Designing a minibinder against a Flavobacterium ABC transporter ATP-binding protein

The target was an ABC transporter ATP-binding protein from Flavobacterium, possibly a single domain of it.

Target sequence: MVKTVIFDMDGVLVDTEPVHYDVSLLQFKDLDITVPDEMYHTFTGNSNKMIYQKIKDNFQLVHEVEELIEAKNKLFIEAFDKKEDLYLMPGVKELIIDLYNNGIQLIVASSSEMAIINKVFERFGLNPYFTHKVSGEDFPESKPNPAIFLKAASYSKAPINECIVIEDSTNGITAAKAAGIFCIAYKGESGTGQDQSKADMVITDFRDLNFEKIKNINA

Starting minibinder: MSGLRVDPRYFTPEERDMLAFYLRAMRRLARKARGADPRDRRIYLEWYESSRRAALRILRRARRRSR

Computed backbone of the complex, before any changes:
Amino acid sequence: MVKTVIFDMDGVLVDTEPVHYDVSLLQFKDLDITVPDEMYHTFTGNSNKMIYQKIKDNFQLVHEVEELIEAKNKLFIEAFDKKEDLYLMPGVKELIIDLYNNGIQLIVASSSEMAIINKVFERFGLNPYFTHKVSGEDFPESKPNPAIFLKAASYSKAPINECIVIEDSTNGITAAKAAGIFCIAYKGESGTGQDQSKADMVITDFRDLNFEKIKNINA
Amino acid sequence: MSGLRVDPRYFTPEERDMLAFYLRAMRRLARKARGADPRDRRIYLEWYESSRRAALRILRRARRRSR
């Protein structure tokens, strides 16, 4: 019986890609560079370190990669605070409340900085339902390395075979499966171009899940 | 790892937690590598080594404080 659900944040709880894109354009303007759309699309699924190393090398920037990431994160927080038309994914808060009310432990594991995770959770009132937040900032390697999900599972009161991960990305699904965790892929309406074939289950609508369906998954 | 010992008082609470985590991650990744198809075994061993390096960094930092 499933006792713990580990949620990814970006693309699962909230669609933050529009904010990331807008911030990237602002940063590229500040750097006086033009990143072609085809290059930008290669960034999907890669770590910020790899992305900004590629940008630094391609445009021969003098900035350190860490400096570029920090500047993007600052711009992201400012843009997120100002964006009024940002919402949780349809049905996900109802699922979270249903799972919580039935004694399921909830954990978030996100590649995002803890400061960003905290902003999202405060804005959407998620803090009461989750026992732990795990940020990718604490790990030297990002997804598909399973470390973030192994760390998230280490906070579970139940063994790892009673955990599930909900993810949307190729790299995230790979990480969950490498951790040995049952993985539900969420495929939102926007279509992400992600390869979700390694997931144990794919959903397109969080309203199709509830406590009864989750508890009976053979994790 | 077992040959590098540091008095627990020289770890921060966060370092103790992460060290314990990396040691568990190494054991799990080693099991995944042993059970994996030969084509996939290399990536599990790479992730094992990544965890080992992270654990060693924590141990070395704590050892410097003990001097």

All structures were computed, and every effect on binding was judged from those predictions rather than measured.

The first trial made the substitutions Ala25→Lys + Arg28→Ile in the binder's first helix, and predicted binding was reduced. Neither version could be placed reliably on the target, so contacts could not explain the difference. The starting design remained the template, the sequence on which further substitutions were made.

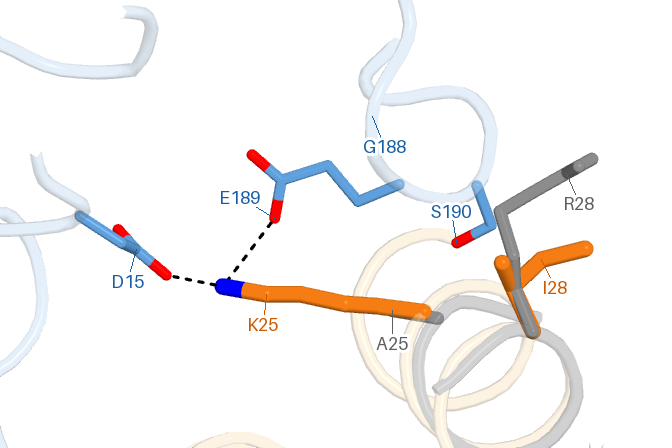
Arg28→Ile and Ala25→Lys near target Asp15, Glu189 and Ser190, with old side chains in gray, new ones in orange and target residues in blue. Each close-up shows one of several predicted models, with close polar atoms joined by dashes; the text follows the consensus of the predictions, so the two can differ.

Ser2→Gly + Tyr22→Trp + Tyr44→Phe greatly improved predicted binding and became the template. The binder now had a well-defined position. Its Trp22 lay against target Phe139, Pro140 and Ala147, and its Phe44, in the second helix, met target Ala178. Gly2, in a loop, made no lasting contact. Tryptophan offers a broad face to such nonpolar residues, and phenylalanine has no hydroxyl to bury, so either may have helped.

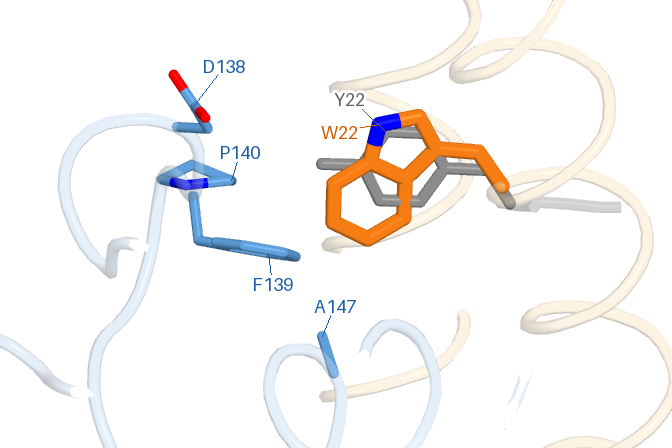
Tyr22→Trp beside target Asp138, Phe139, Pro140 and Ala147.

Asp17→Glu + Arg28→Phe + Trp47→Met + Arg57→Val was predicted to be very harmful, and the binder no longer docked convincingly. In the template, binder Trp47 rested on target Pro144, Asn145, Pro146 and Ala178, a surface that a slender methionine might cover poorly. Binder Asp17 had also formed a salt bridge with target Lys151, Arg28 had lain against target Leu150 and Ile160, and Arg57 had grazed target Pro140. The cause could not be narrowed to one substitution.

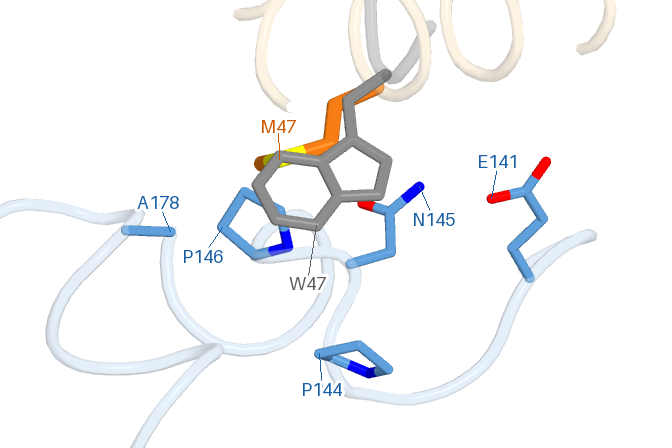
Trp47→Met with target Pro144, Asn145, Pro146 and Ala178.

With Asp17→Glu + Phe21→Ile + Lys32→Leu + Phe44→Tyr, predicted binding was sharply reduced. Binder Glu17 kept the salt bridge and Leu32 gained contact with target Ala178. However, Ile21 met target Ala147, Leu150 and Lys151 without reaching Phe139 as the ring had, and Tyr44 lost its hold on target Ala178. Binder Trp47 also slipped off target Asn145 and Pro146. The weakened aromatic packing probably outweighed the contacts gained.

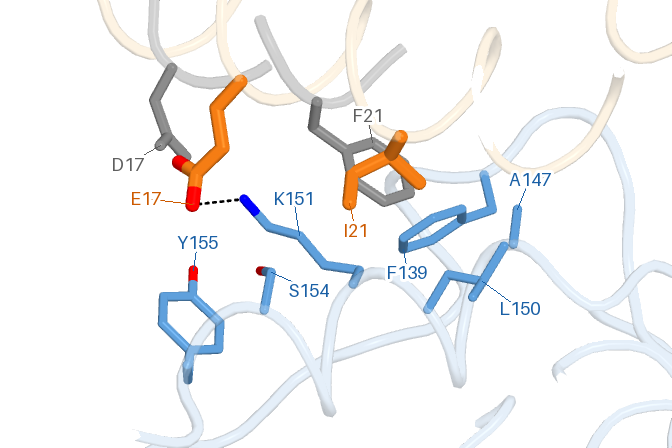
Phe21→Ile and Asp17→Glu with target Phe139, Ala147, Leu150 and Lys151.

The next trial, Trp22→Phe + Phe44→Ala + Arg53→Glu, greatly reduced predicted binding and left the binder's placement uncertain. It shrank the side chains that had covered the target's Phe139 patch and Ala178. It also reversed the charge of binder Arg53, which had formed a salt bridge with target Glu141. Lost packing and repulsion between glutamates were both plausible causes.

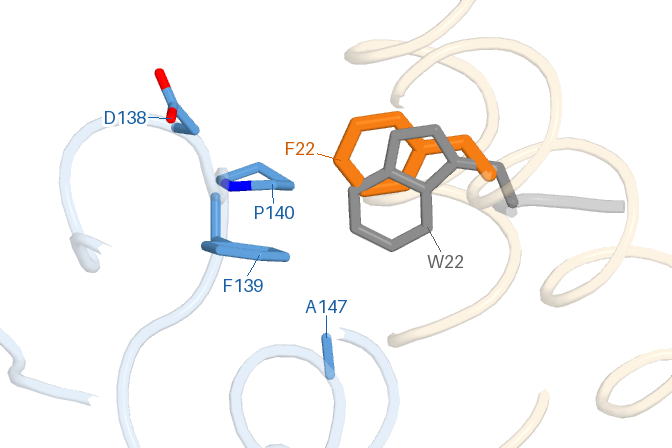
Trp22→Phe beside target Phe139, Pro140 and Ala147.

Leu29→Ile + Lys32→Arg + Phe44→Val was predicted to do considerable harm. Binder Leu29 had only brushed target Pro146, whereas Ile29 sat against target Leu150. Arg32 replaced glancing contacts with hydrogen bonds to the backbone of target Lys177 and Ala178. Val44, though, had no stable contact with the target. The short side chain may have left a gap at target Ala178, and the new contacts did not rescue the design.

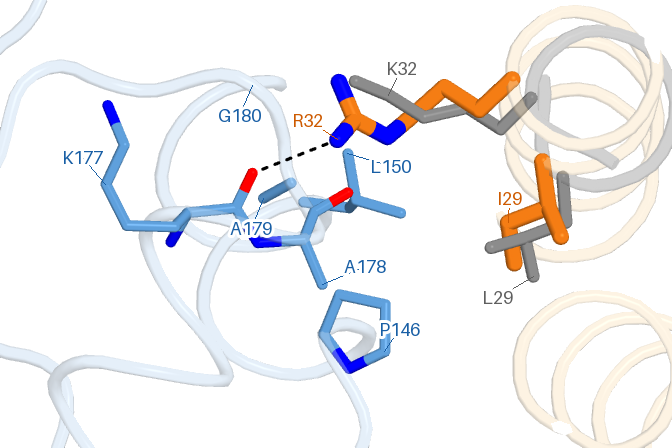
Lys32→Arg and Leu29→Ile with target Pro146, Leu150, Lys177 and Ala178.

For Phe21→Val + Arg24→Gln + Phe44→Asp + Arg57→Gly, predicted binding was much reduced. Binder Val21, like isoleucine before it, missed target Phe139. Asp44 and Gly57 made no persistent contact, and binder Trp47 came away from target Pro146 and Ala178. Gln24 gained target Leu150, but binder Arg28 lost it. Removing two rings, and putting a charge in place of one, probably undermined the nonpolar interface.

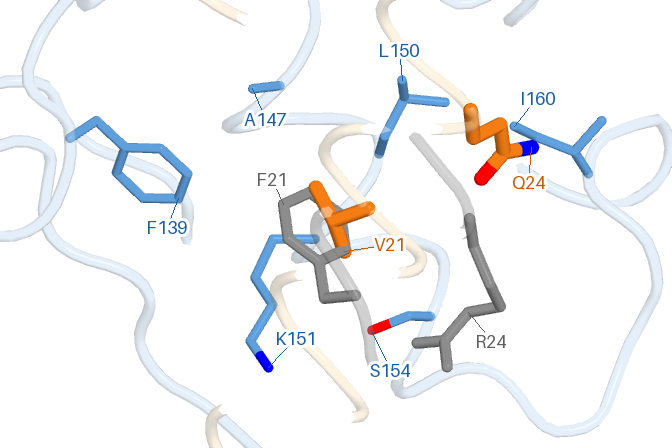
Phe21→Val and Arg24→Gln with target Phe139, Ala147, Leu150, Lys151 and Ser154.

Asp17→Glu + Leu29→Ile + Phe44→Trp also reduced predicted binding by a wide margin. Binder Glu17 still paired with target Lys151, Ile29 reached target Leu150, and Trp44 still lay on target Ala178. Elsewhere, binder Ser50 traded its hydrogen bond to target Glu141 for simple packing, and Arg28 left target Ile160. These modest shifts did not readily explain so large a drop.

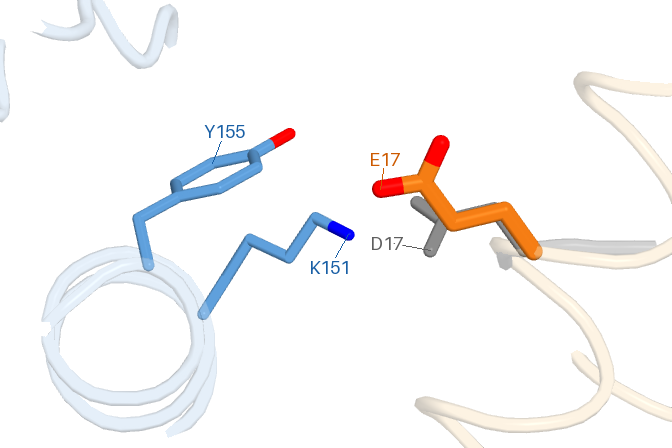
Asp17→Glu beside target Lys151 and Tyr155.

The combination Trp22→Phe + Tyr48→Arg + Ser50→Ala + Arg61→Lys was predicted to be highly harmful, yielding no dependable binding position. Binder residues 48 and 61 had not been in regular contact with the target, but alanine could not make Ser50's hydrogen bond to target Glu141. Both designs carrying Phe22 had now fared badly, which suggested, without isolating it, a need for tryptophan's larger ring.

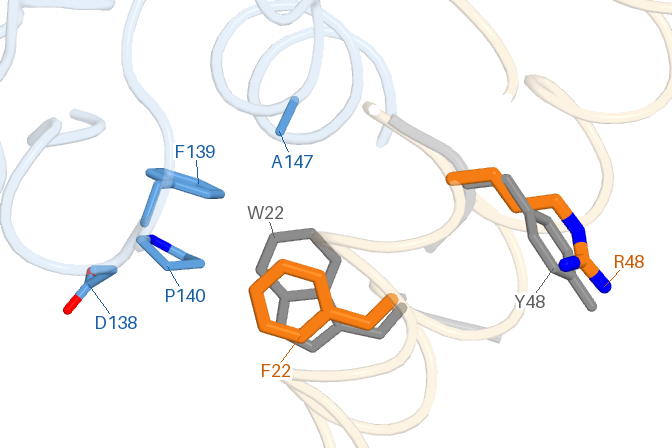
Trp22→Phe and Tyr48→Arg, shown with target Phe139, Pro140 and Ala147.

After Arg28→Lys + Arg53→Leu + Arg57→Tyr, predicted binding fell steeply and the docking became unreliable. Leucine could not replace binder Arg53's salt bridge with target Glu141, which made it a likely contributor. Lys28 kept the charge but may have fitted less well against target Leu150 and Ile160. Arg57 had had little contact to lose.

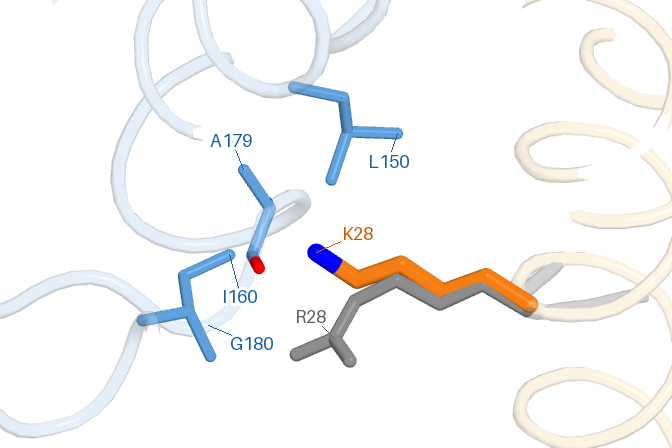
Arg28→Lys with target Leu150, Ile160, Ala179 and Gly180.

Asp17→Arg + Phe21→Tyr + Arg28→Trp + Arg57→Glu strongly reduced predicted binding, again without a trustworthy placement. Binder Arg17 put a positive charge where aspartate had paired with target Lys151. Tyr21 added a hydroxyl to a ring that had nestled among largely nonpolar target groups, and Trp28 added bulk at the position facing target Leu150. Any of these could have disturbed the fit.

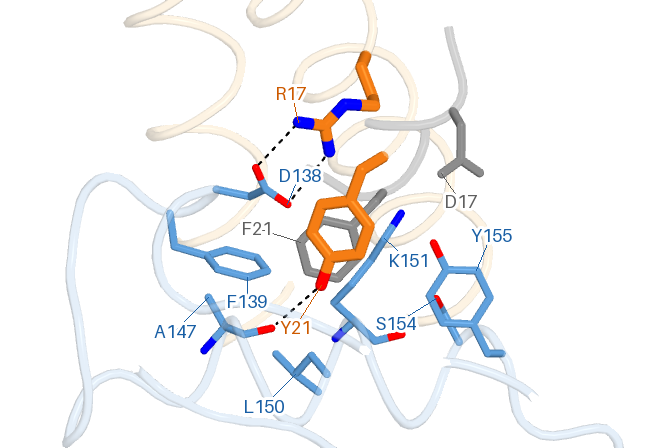
Phe21→Tyr and Asp17→Arg with target Phe139, Ala147, Leu150, Lys151 and Tyr155.

The trial of Asp17→Thr + Met18→Glu + Phe21→Leu left predicted binding far weaker, with no clear docking position. All three original binder residues had touched target Lys151, Asp17 through its charge and the others by packing. A lysine offers both a charged tip and a nonpolar stem, and these substitutions probably spoiled the grip on both. An acid at position 18 evidently did not compensate.

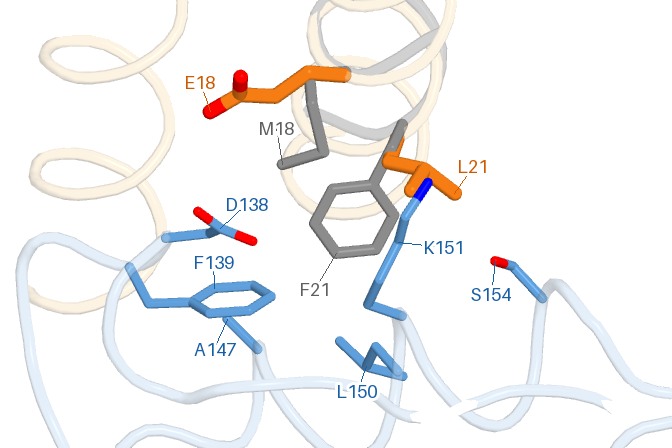
Phe21→Leu and Met18→Glu with target Asp138, Phe139, Leu150 and Lys151.

Phe21→Leu + Trp47→Arg was predicted to be severely harmful, and the model could not settle on a complex. The two binder rings had covered opposite ends of the target stretch from Pro144 to Lys151, with Phe21 also reaching Phe139 and Trp47 reaching Ala178. A smaller leucine and a flexible, charged arginine were probably poor replacements for those flat surfaces.

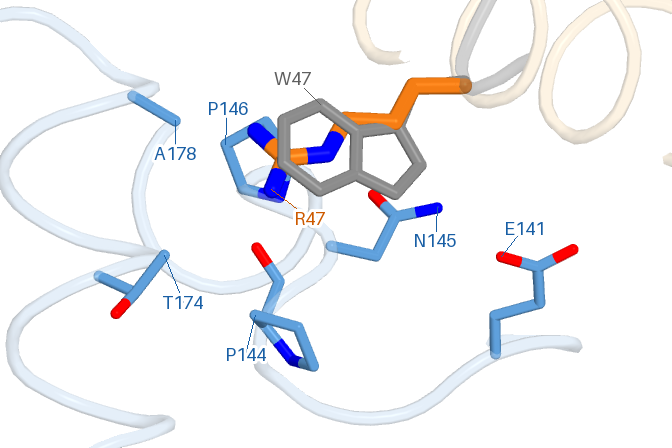
Trp47→Arg with target Glu141, Pro144, Asn145, Pro146 and Ala178.

With Met18→Phe + Leu29→Phe, predicted binding was improved, and both substitutions entered the template. Binder Met18 had packed only on target Lys151, while Phe18 extended to Asp138 and Phe139. Phe29 turned a faint touch on target Pro146 into packing on Pro146 and Leu150. Binder Asp17 also gained a hydrogen bond to target Tyr155.

There were costs. Binder Phe21 lost target Phe139, Arg28 lost target Ile160, Phe44 lost target Ala178, and Glu14 approached the like charge of target Asp138. The wider coverage by the new rings apparently outweighed these, though their separate shares were unknown.

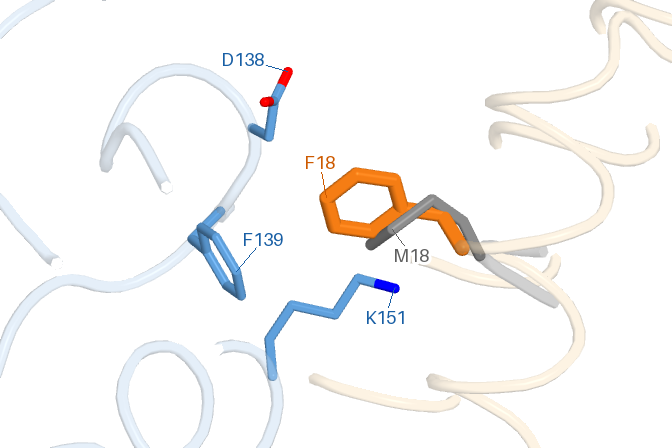
Met18→Phe beside target Asp138, Phe139 and Lys151.

Asp17→Gly + Phe29→His markedly reduced predicted binding. Binder Gly17 gave up the salt bridge to target Lys151 and the hydrogen bond to target Tyr155, and glycine also tends to destabilize helices. His29 only skimmed target Pro146 and Leu150, suggesting that a smaller, polar ring suited this nonpolar patch less well than phenylalanine.

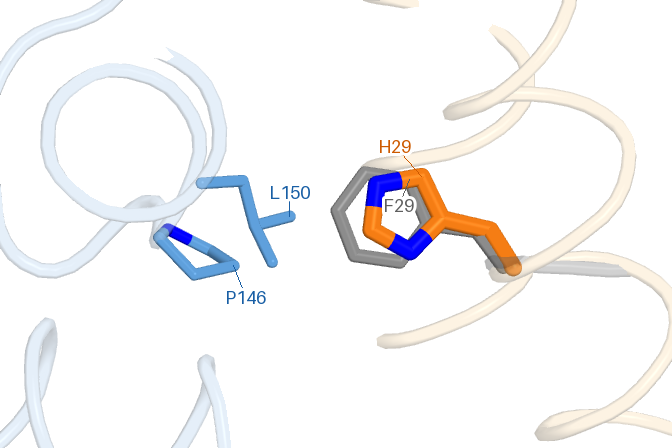
Phe29→His beside target Pro146 and Leu150.

Arg28→Phe + Ala30→Arg + Ile43→Asn + Arg67→Gln was predicted to be helpful and became the template. Binder Arg28 had packed on target Leu150 and hydrogen-bonded to the backbone of target Ala179, whereas Phe28 packed against both residues. Binder Ser50 again hydrogen-bonded to target Glu141. Positions 30, 43 and 67 had no sustained target contact before or after, so Phe28 was the likeliest contributor, although indirect effects remained possible. It had appeared earlier in a poorly performing design, but with different partners, including Trp47→Met, and an older template.

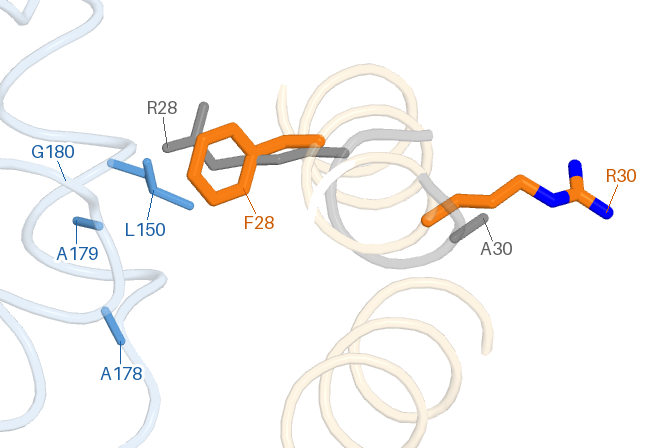
Arg28→Phe and Ala30→Arg, shown with target Leu150, Ala178, Ala179 and Gly180.

This design was the best overall, with a confidently modelled interface and predicted binding far above that of the start. It carried Ser2→Gly + Met18→Phe + Tyr22→Trp + Arg28→Phe + Leu29→Phe + Ala30→Arg + Ile43→Asn + Tyr44→Phe + Arg67→Gln.

Final sequence: MGGLRVDPRYFTPEERDFLAFWLRAMRFFRRKARGADPRDRRNFLEWYESSRRAALRILRRARRRSQ

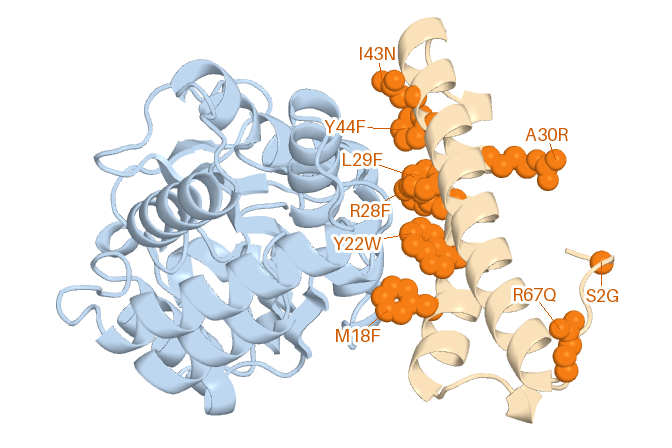
The final complex, with the target in pale blue, the binder in pale orange and side chains that differ from the start as orange spheres.

The predictions favored a binder that covered this target's largely nonpolar patch with aromatic rings. On the binder's first helix, Phe18 and Trp22 flanked target Phe139, Phe21 lay on target Ala147, Leu150 and Lys151, and Phe28 and Phe29 shared target Leu150 while reaching Ala179 and Pro146, respectively. On the second helix, Trp47 covered target Asn145, Pro146 and Ala178, and Phe44 was back on Ala178. Around these rings, the predictions favored complementary polar groups: binder Asp17 for target Lys151 and Tyr155, and binder Ser50 and Arg53 for target Glu141.

They disfavored designs that replaced these rings with smaller or more polar side chains, or that removed or reversed the charges at binder positions 17 and 53. Even conservative changes, such as glutamate at 17, tyrosine at 21 or tryptophan at 44, appeared only in designs predicted to bind worse. Because every trial combined substitutions, these preferences describe the pattern as a whole more securely than any single position.